# Shaping a nanobody against a DUF503 protein

Target, a DUF503 domain-containing protein from Coprothermobacter: MFVGSLRLKLLINGSRTLKDKRQVVRSILDTVRSRRNVAAAEVGSLDNTSVAELGFATVNGQMNKVRESVDWIVNFIQDNYDLEILEQEITVY

Starting nanobody: QVQLQESGGGLVQPGGSLRLSCSASGSLSSMNTLGWYRQALGKQRELVANIYSRGVTMYIDSVKGRFTISRDNAKNMVYLQMNSLKPEDTAVYFCNAGHFDYDDPDNYEEYWGQGTQVTVSS

Co-folded model of the target and the binder:
């Protein structure tokens, strides 16, 4: 059994209110959960209007499937949202 | 179809540096993920570093601050600069490239090189 963990710290461009940020965060979390077998949540910077910290976790019997899911998430977020990834952390157990 | 070939491996003393290169027979610019993996004798292949489509890099903790992944799309090359090498970095290093369609994430195409040996010993 392999567990993949990904934590991202994002600067959401053009976000000026908590409502602006939450719309983007919800879109990211809902889309990733709909396309991948992952648990996902906002895990930090909850009161910041433009910075979000997101956590993702996935489990698989195959290491390559855990790795593919994490890589997909990073590429999807970077390619489909107007944001900057400030920090990223991956752990596979 | 993409073929990958690593080079730049060798024997180095602890604290030394090596630069691994990976050349591709097809375009790397279409790949979503480029990376380096390593496999020590008797162990599973493990991720070392990835570089994603917009240049975000990711490293395992044991190499952070010592290794740097980079890409040169014009030369169709991926590099791994390895500094402050330690005996535990001894492994066969593999170049990896991955492509997927966001509409079909289960259709992941993956390419591997043949590997290059890195040995760190005094």

The site centered on a target helix bearing R67, E68, D71, W72, V74, N75, Q78 and D79, beside strand residues Q88 and I90. CDR2 bridged helix and strand, while CDR3 lay along the helix. Numbering runs sequentially along each chain, without an antibody scheme, and residues are the nanobody's unless marked as the target's.

All structures and binding effects were computed, not measured. Each mutant was compared with the incumbent, the best design up to that point.

## 1. N96->R

N96->R in CDR3 made binding more likely, by the model, and was kept. Asparagine had no lasting contact, whereas the longer arginine formed a salt bridge with target D71. That pairing presumably helped offset the like charge of target R67 alongside it and the lost hydrogen bonds from Y37, N50 and Y52.

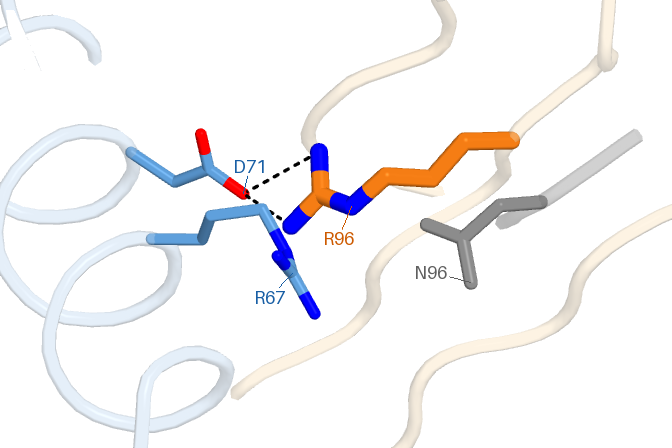
N96->R beside target R67 and D71, with the old side chain gray, the new one orange and target residues blue. Dashes in these pictures mark polar contacts in a single prediction; the text follows the consensus of the predictions, so the two can differ.

## 2. Y59->W

With Y59->W in CDR2, the model again judged binding more likely, giving a new incumbent. Tyrosine had only grazed target Q88; tryptophan rested against it and added a hydrogen bond from its backbone. Framework Q44 and L47 also engaged target F2 and V92, respectively, suggesting a closer fit along this edge.

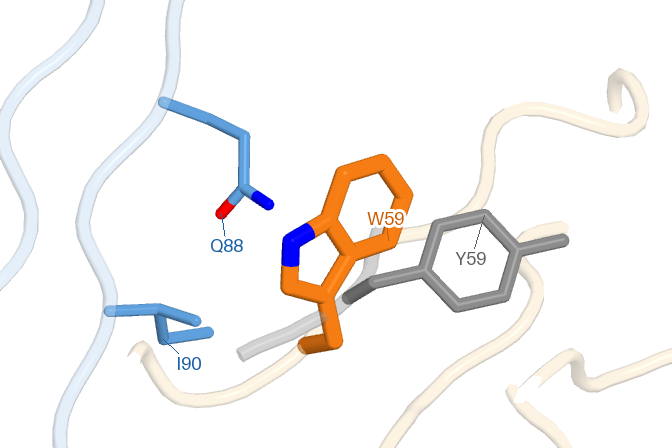
Y59->W with target Q88 and I90.

## 3. M58->F

The CDR2 mutant M58->F was less likely to bind, by the model. Methionine had reached a hydrophobic patch formed by target L6, L8, V74 and I90. Phenylalanine touched only target Q88, E89 and I90, and the new framework contacts vanished. The rigid ring probably could not settle as deeply.

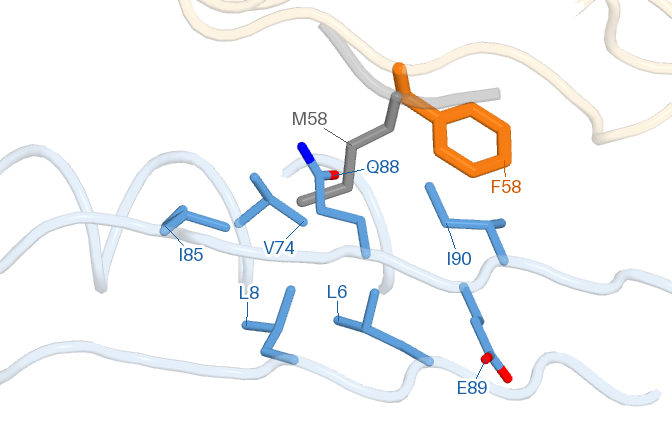
M58->F among target L6, L8, V74, I85, Q88, E89 and I90.

## 4. Y102->D

Y102->D in CDR3 left the predicted chance of binding about level and was not kept. Tyrosine had lain against target W72, N75, F76 and D79, with hydrogen bonds as well; aspartate held no consistent contact. New packing by F100 and Y108 may have compensated.

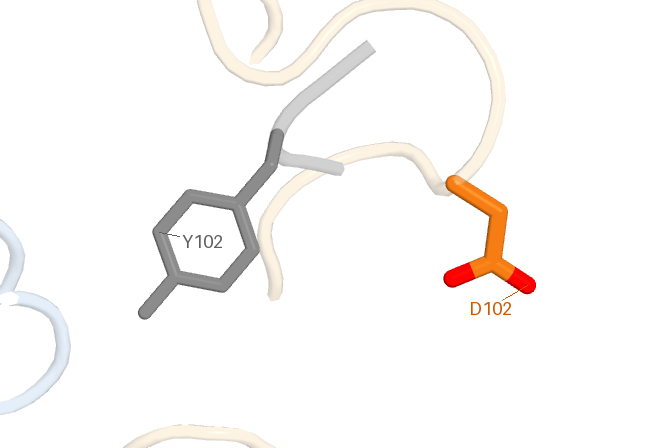
Y102->D, with the old binder laid onto the new pose and no target residue near enough to draw.

## 5. P105->S

After P105->S in CDR3, the model found binding about as likely as before, so the incumbent stayed. Proline had merely brushed target R36, E68 and W72, and serine found no stable partner. Apparently little depended on the ring.

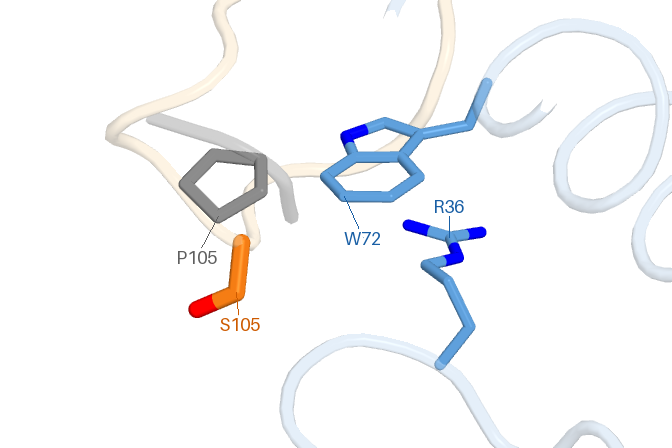
P105->S near target R36 and W72.

## 6. M58->L, F100->H and Y102->D

Together, M58->L, F100->H and Y102->D yielded a mutant more likely to bind, by the model, and all were carried forward. Leucine retained target V74, Q88 and I90 but gave up target L6 and L8. Histidine preserved phenylalanine's contacts, reached target E68 and used its polar ring to hydrogen-bond to target N75.

D102 now hydrogen-bonded to target R36 and W72, while D106 paired with target K65. The acidic CDR3 seemed to have found a basic flank. Y102->D alone had been neutral, and no single change could be credited.

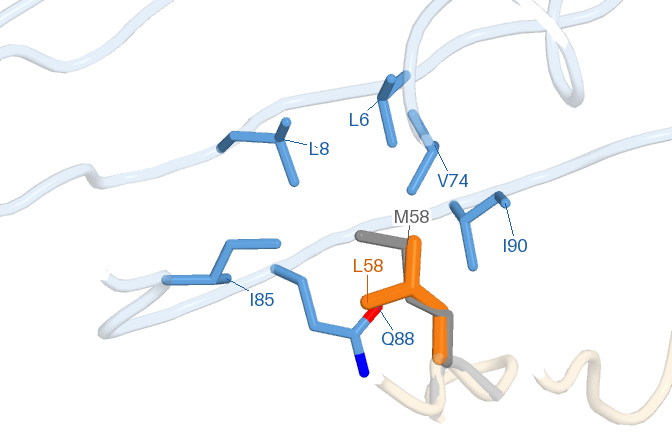
M58->L among target L6, L8, V74, I85, Q88 and I90.

## 7. V56->L and E110->D

Combining V56->L in CDR2 with E110->D in CDR3 lowered the modelled likelihood of binding. Leucine kept valine's contact with target Q78 and added target I85, while the shorter acid preserved the salt bridge to target R67. These contacts did not explain the decline.

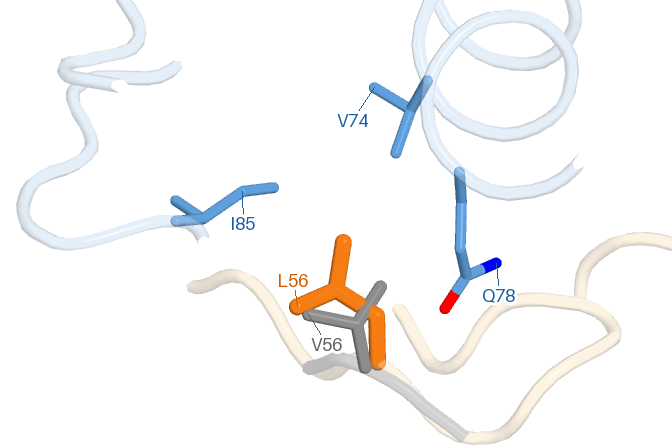
V56->L with target V74, Q78 and I85.

## 8. S53->N, V56->T and Y108->D

The mutant carrying S53->N, V56->T and Y108->D was about as likely to bind, by the model, and was set aside. Position 53 lost its side-chain hydrogen bond to target N75, while threonine gained one to target Q78. In CDR3, D108 traded tyrosine's hydrogen bond to target D71 for a salt bridge with target R36, but sat near the like-charged target E68. Gains and losses may have cancelled.

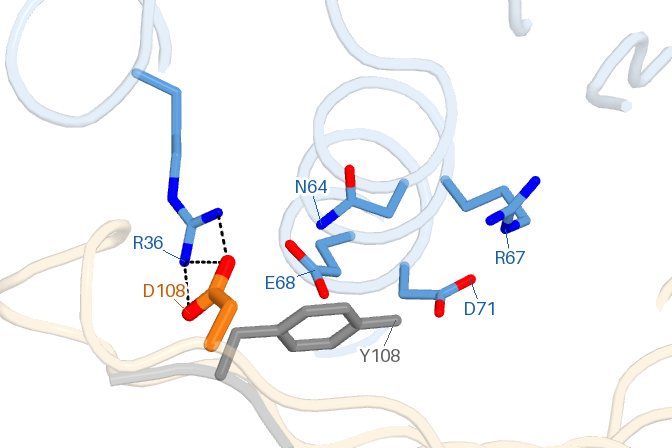
Y108->D with target R36, N64, R67, E68 and D71.

## 9. T33->Y, Y52->W and Y108->I

T33->Y, Y52->W and Y108->I made binding far less likely, by the model, and no reliable complex emerged. T33 in CDR1 had hydrogen-bonded to target N75, Y52 had covered target V74 and N75, and Y108 had hydrogen-bonded to target D71. Larger rings may have crowded the helix, and isoleucine lacked a hydroxyl, but the effects could not be separated.

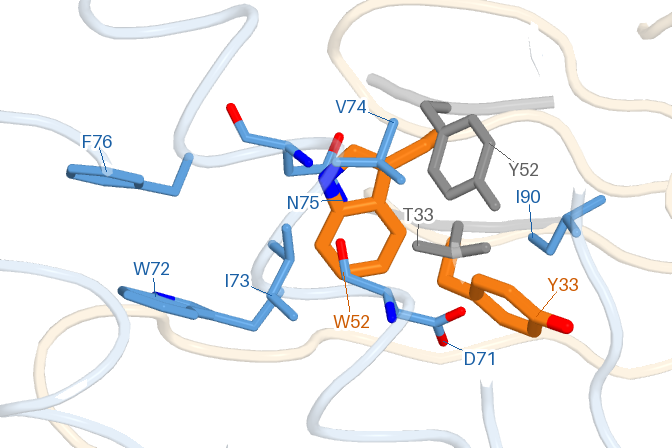
Y52->W and T33->Y laid onto the earlier pose, near target D71, W72, V74, N75 and I90.

## 10. L58->G

Predicted binding became much less likely with L58->G. Leucine had nestled against target V74, Q88 and I90; glycine scarcely reached target Q88. L47 lost its packing against target V92, and W59 its hydrogen bond to target Q88. Removing the side chain probably emptied the hydrophobic patch and loosened its surroundings.

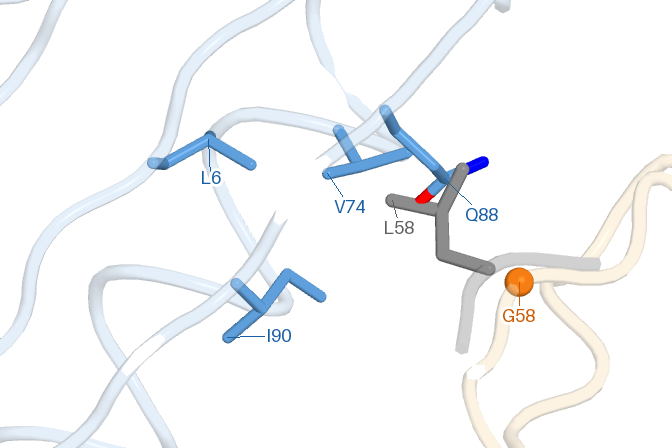
L58->G with target L6, V74, Q88 and I90.

## 11. R54->S and P105->D

By the model, R54->S in CDR2 with P105->D was more likely to bind, and this mutant became the incumbent. Serine gave up arginine's salt bridge to target D79 but hydrogen-bonded to target Q78. Aspartate maintained proline's contact with target R36 and added a backbone hydrogen bond to target K65, which proline, lacking an amide hydrogen, could not donate. It also approached the acidic target E68. Framework Y37 and Q44 reached target Y93. Either change could have driven the gain.

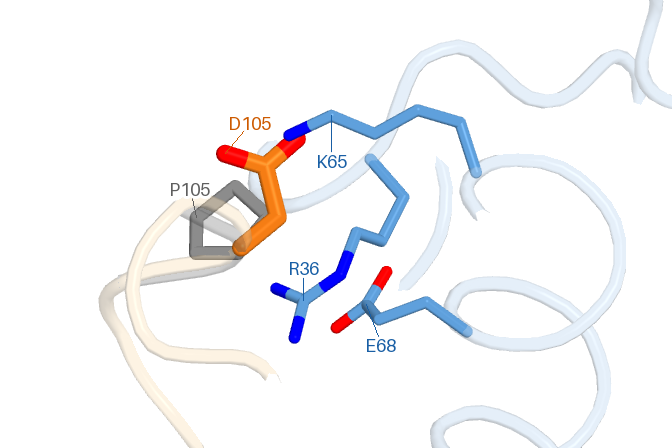
P105->D with target R36, K65 and E68.

## 12. D105->N

D105->N hardly altered the computed chance of binding and was not retained. Asparagine lost aspartate's contact with target R36 and only skimmed target K65, and D102 lost a backbone hydrogen bond to target W72. Relief of repulsion from target E68 may have balanced this; the charge seemed dispensable.

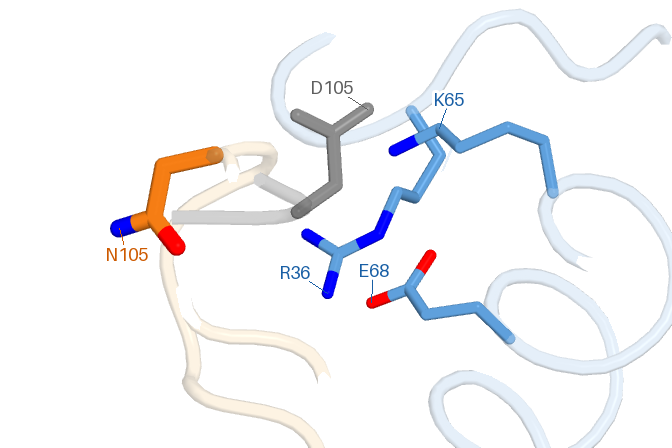
D105->N near target R36, K65 and E68.

## 13. T33->S, D103->E and Y108->N

With T33->S, D103->E and Y108->N, the model rated binding far less likely and could not place the nanobody with confidence. T33 had touched target D71 and N75, D103 in CDR3 had paired with target R35, and Y108 had rested on target N64 and E68. Reduced packing or a misplaced charge might have been responsible.

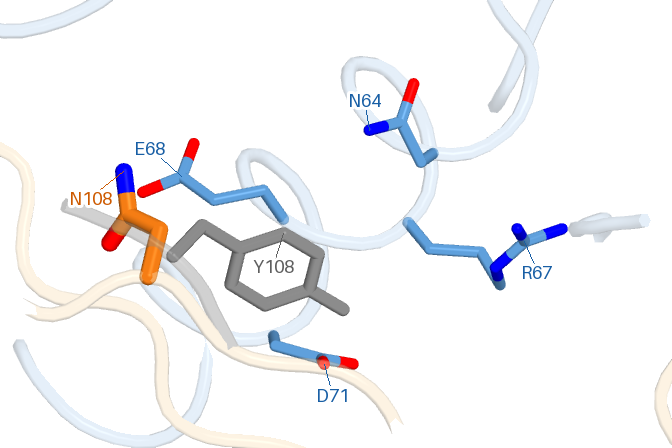
Y108->N laid onto the earlier pose, with target N64, R67, E68 and D71.

## 14. S54->V, L58->Y and D105->E

The combination of S54->V, L58->Y and D105->E was far less likely to bind, by the model, and gave no dependable arrangement. Valine removed the hydroxyl facing target Q78, and glutamate lengthened the acid near target E68. Tyrosine put a ring in leucine's hydrophobic site, echoing M58->F, although blame could not be assigned.

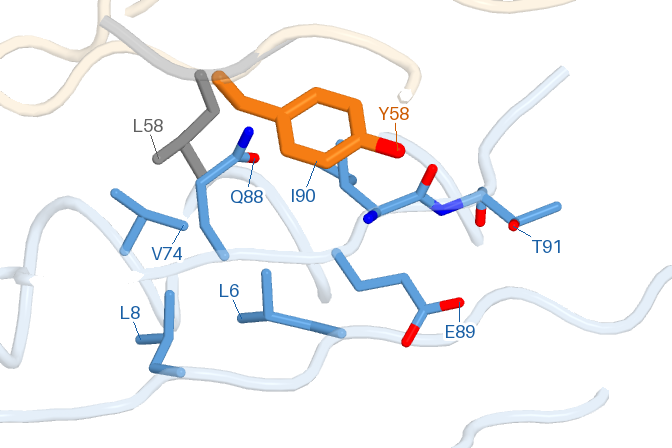
L58->Y laid onto the earlier pose, near target L6, L8, V74, Q88 and I90.

## 15. S54->I

S54->I alone sharply reduced the predicted likelihood of binding, leaving the complex uncertain. Isoleucine could not reproduce serine's hydrogen bond to target Q78. Since long, polar arginine had been accommodated, the likely problem was branching or hydrophobicity rather than size alone.

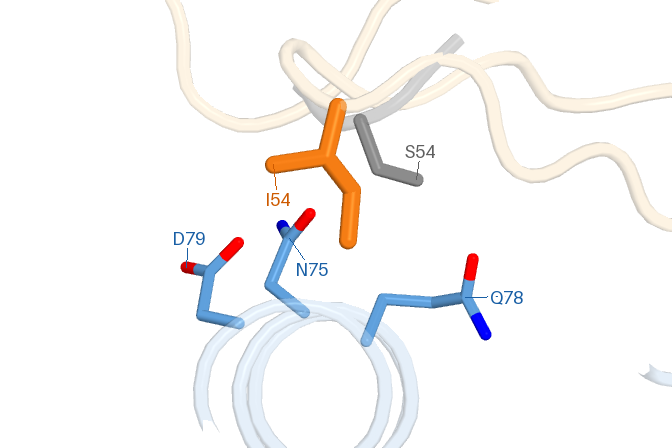
S54->I laid onto the earlier pose, with target N75, Q78 and D79.

## 16. T33->S and W59->Q

The model considered the mutant with T33->S and W59->Q much less likely to bind. Serine hydrogen-bonded to target D71 instead of target N75. Glutamine lost tryptophan's hold on target Q88 and only grazed target I90, while Y37 and Q44 released target Y93. The strand edge appeared to loosen, though neither change was tested alone.

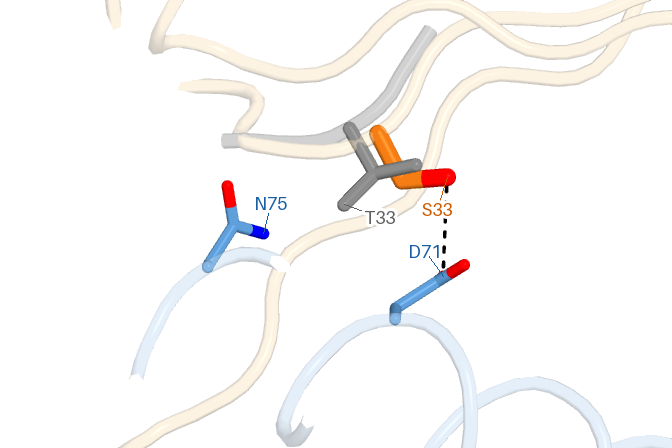
T33->S with target D71 and N75.

## 17. Y52->N

For Y52->N in CDR2, binding was far less likely, by the model, with no trustworthy placement. Tyrosine had spread across target V74 and N75. Small, polar asparagine presumably could not replace that broad surface.

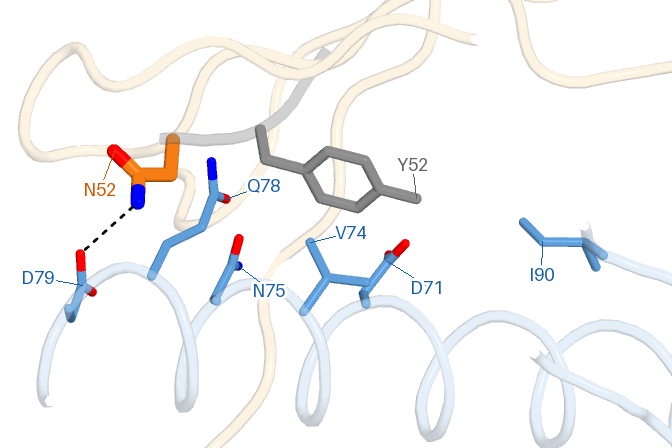
Y52->N laid onto the earlier pose, near target D71, V74, N75, Q78, D79 and I90.

## The resulting design

Mutant 11 was the best overall, far more likely to bind than the start, by the model, and with a confidently predicted interface. It carried R54->S, M58->L, Y59->W, N96->R, F100->H, Y102->D and P105->D.

Final nanobody: QVQLQESGGGLVQPGGSLRLSCSASGSLSSMNTLGWYRQALGKQRELVANIYSSGVTLWIDSVKGRFTISRDNAKNMVYLQMNSLKPEDTAVYFCRAGHHDDDDDDNYEEYWGQGTQVTVSS

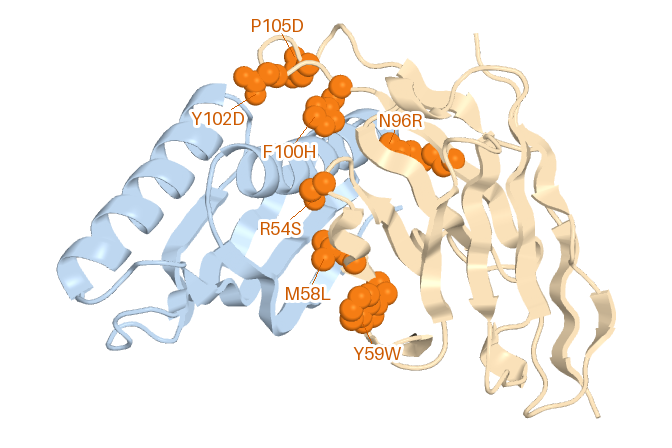
The final complex, with the target pale blue, the nanobody pale orange and side chains differing from the start as orange spheres.

## What the target wants

The predictions favored a CDR2 with tyrosine at 52 over target V74 and N75, leucine or methionine at 58 against target V74 and I90, and tryptophan at 59 beside target Q88. Arginine at 96 paired with target D71. The best design also surrounded target N75 with hydrogen bonds from T33, S53 and H100, offered S54 to target Q78, and presented acidic CDR3 residues to target R35, K65 and R67, although these features were not established individually.

The predictions argued against asparagine at 52, isoleucine at 54, and glycine or phenylalanine at 58. Replacing T33 was suspect, but had been tried only in combinations. Position 105 was more forgiving, accepting small polar residues with or without a charge.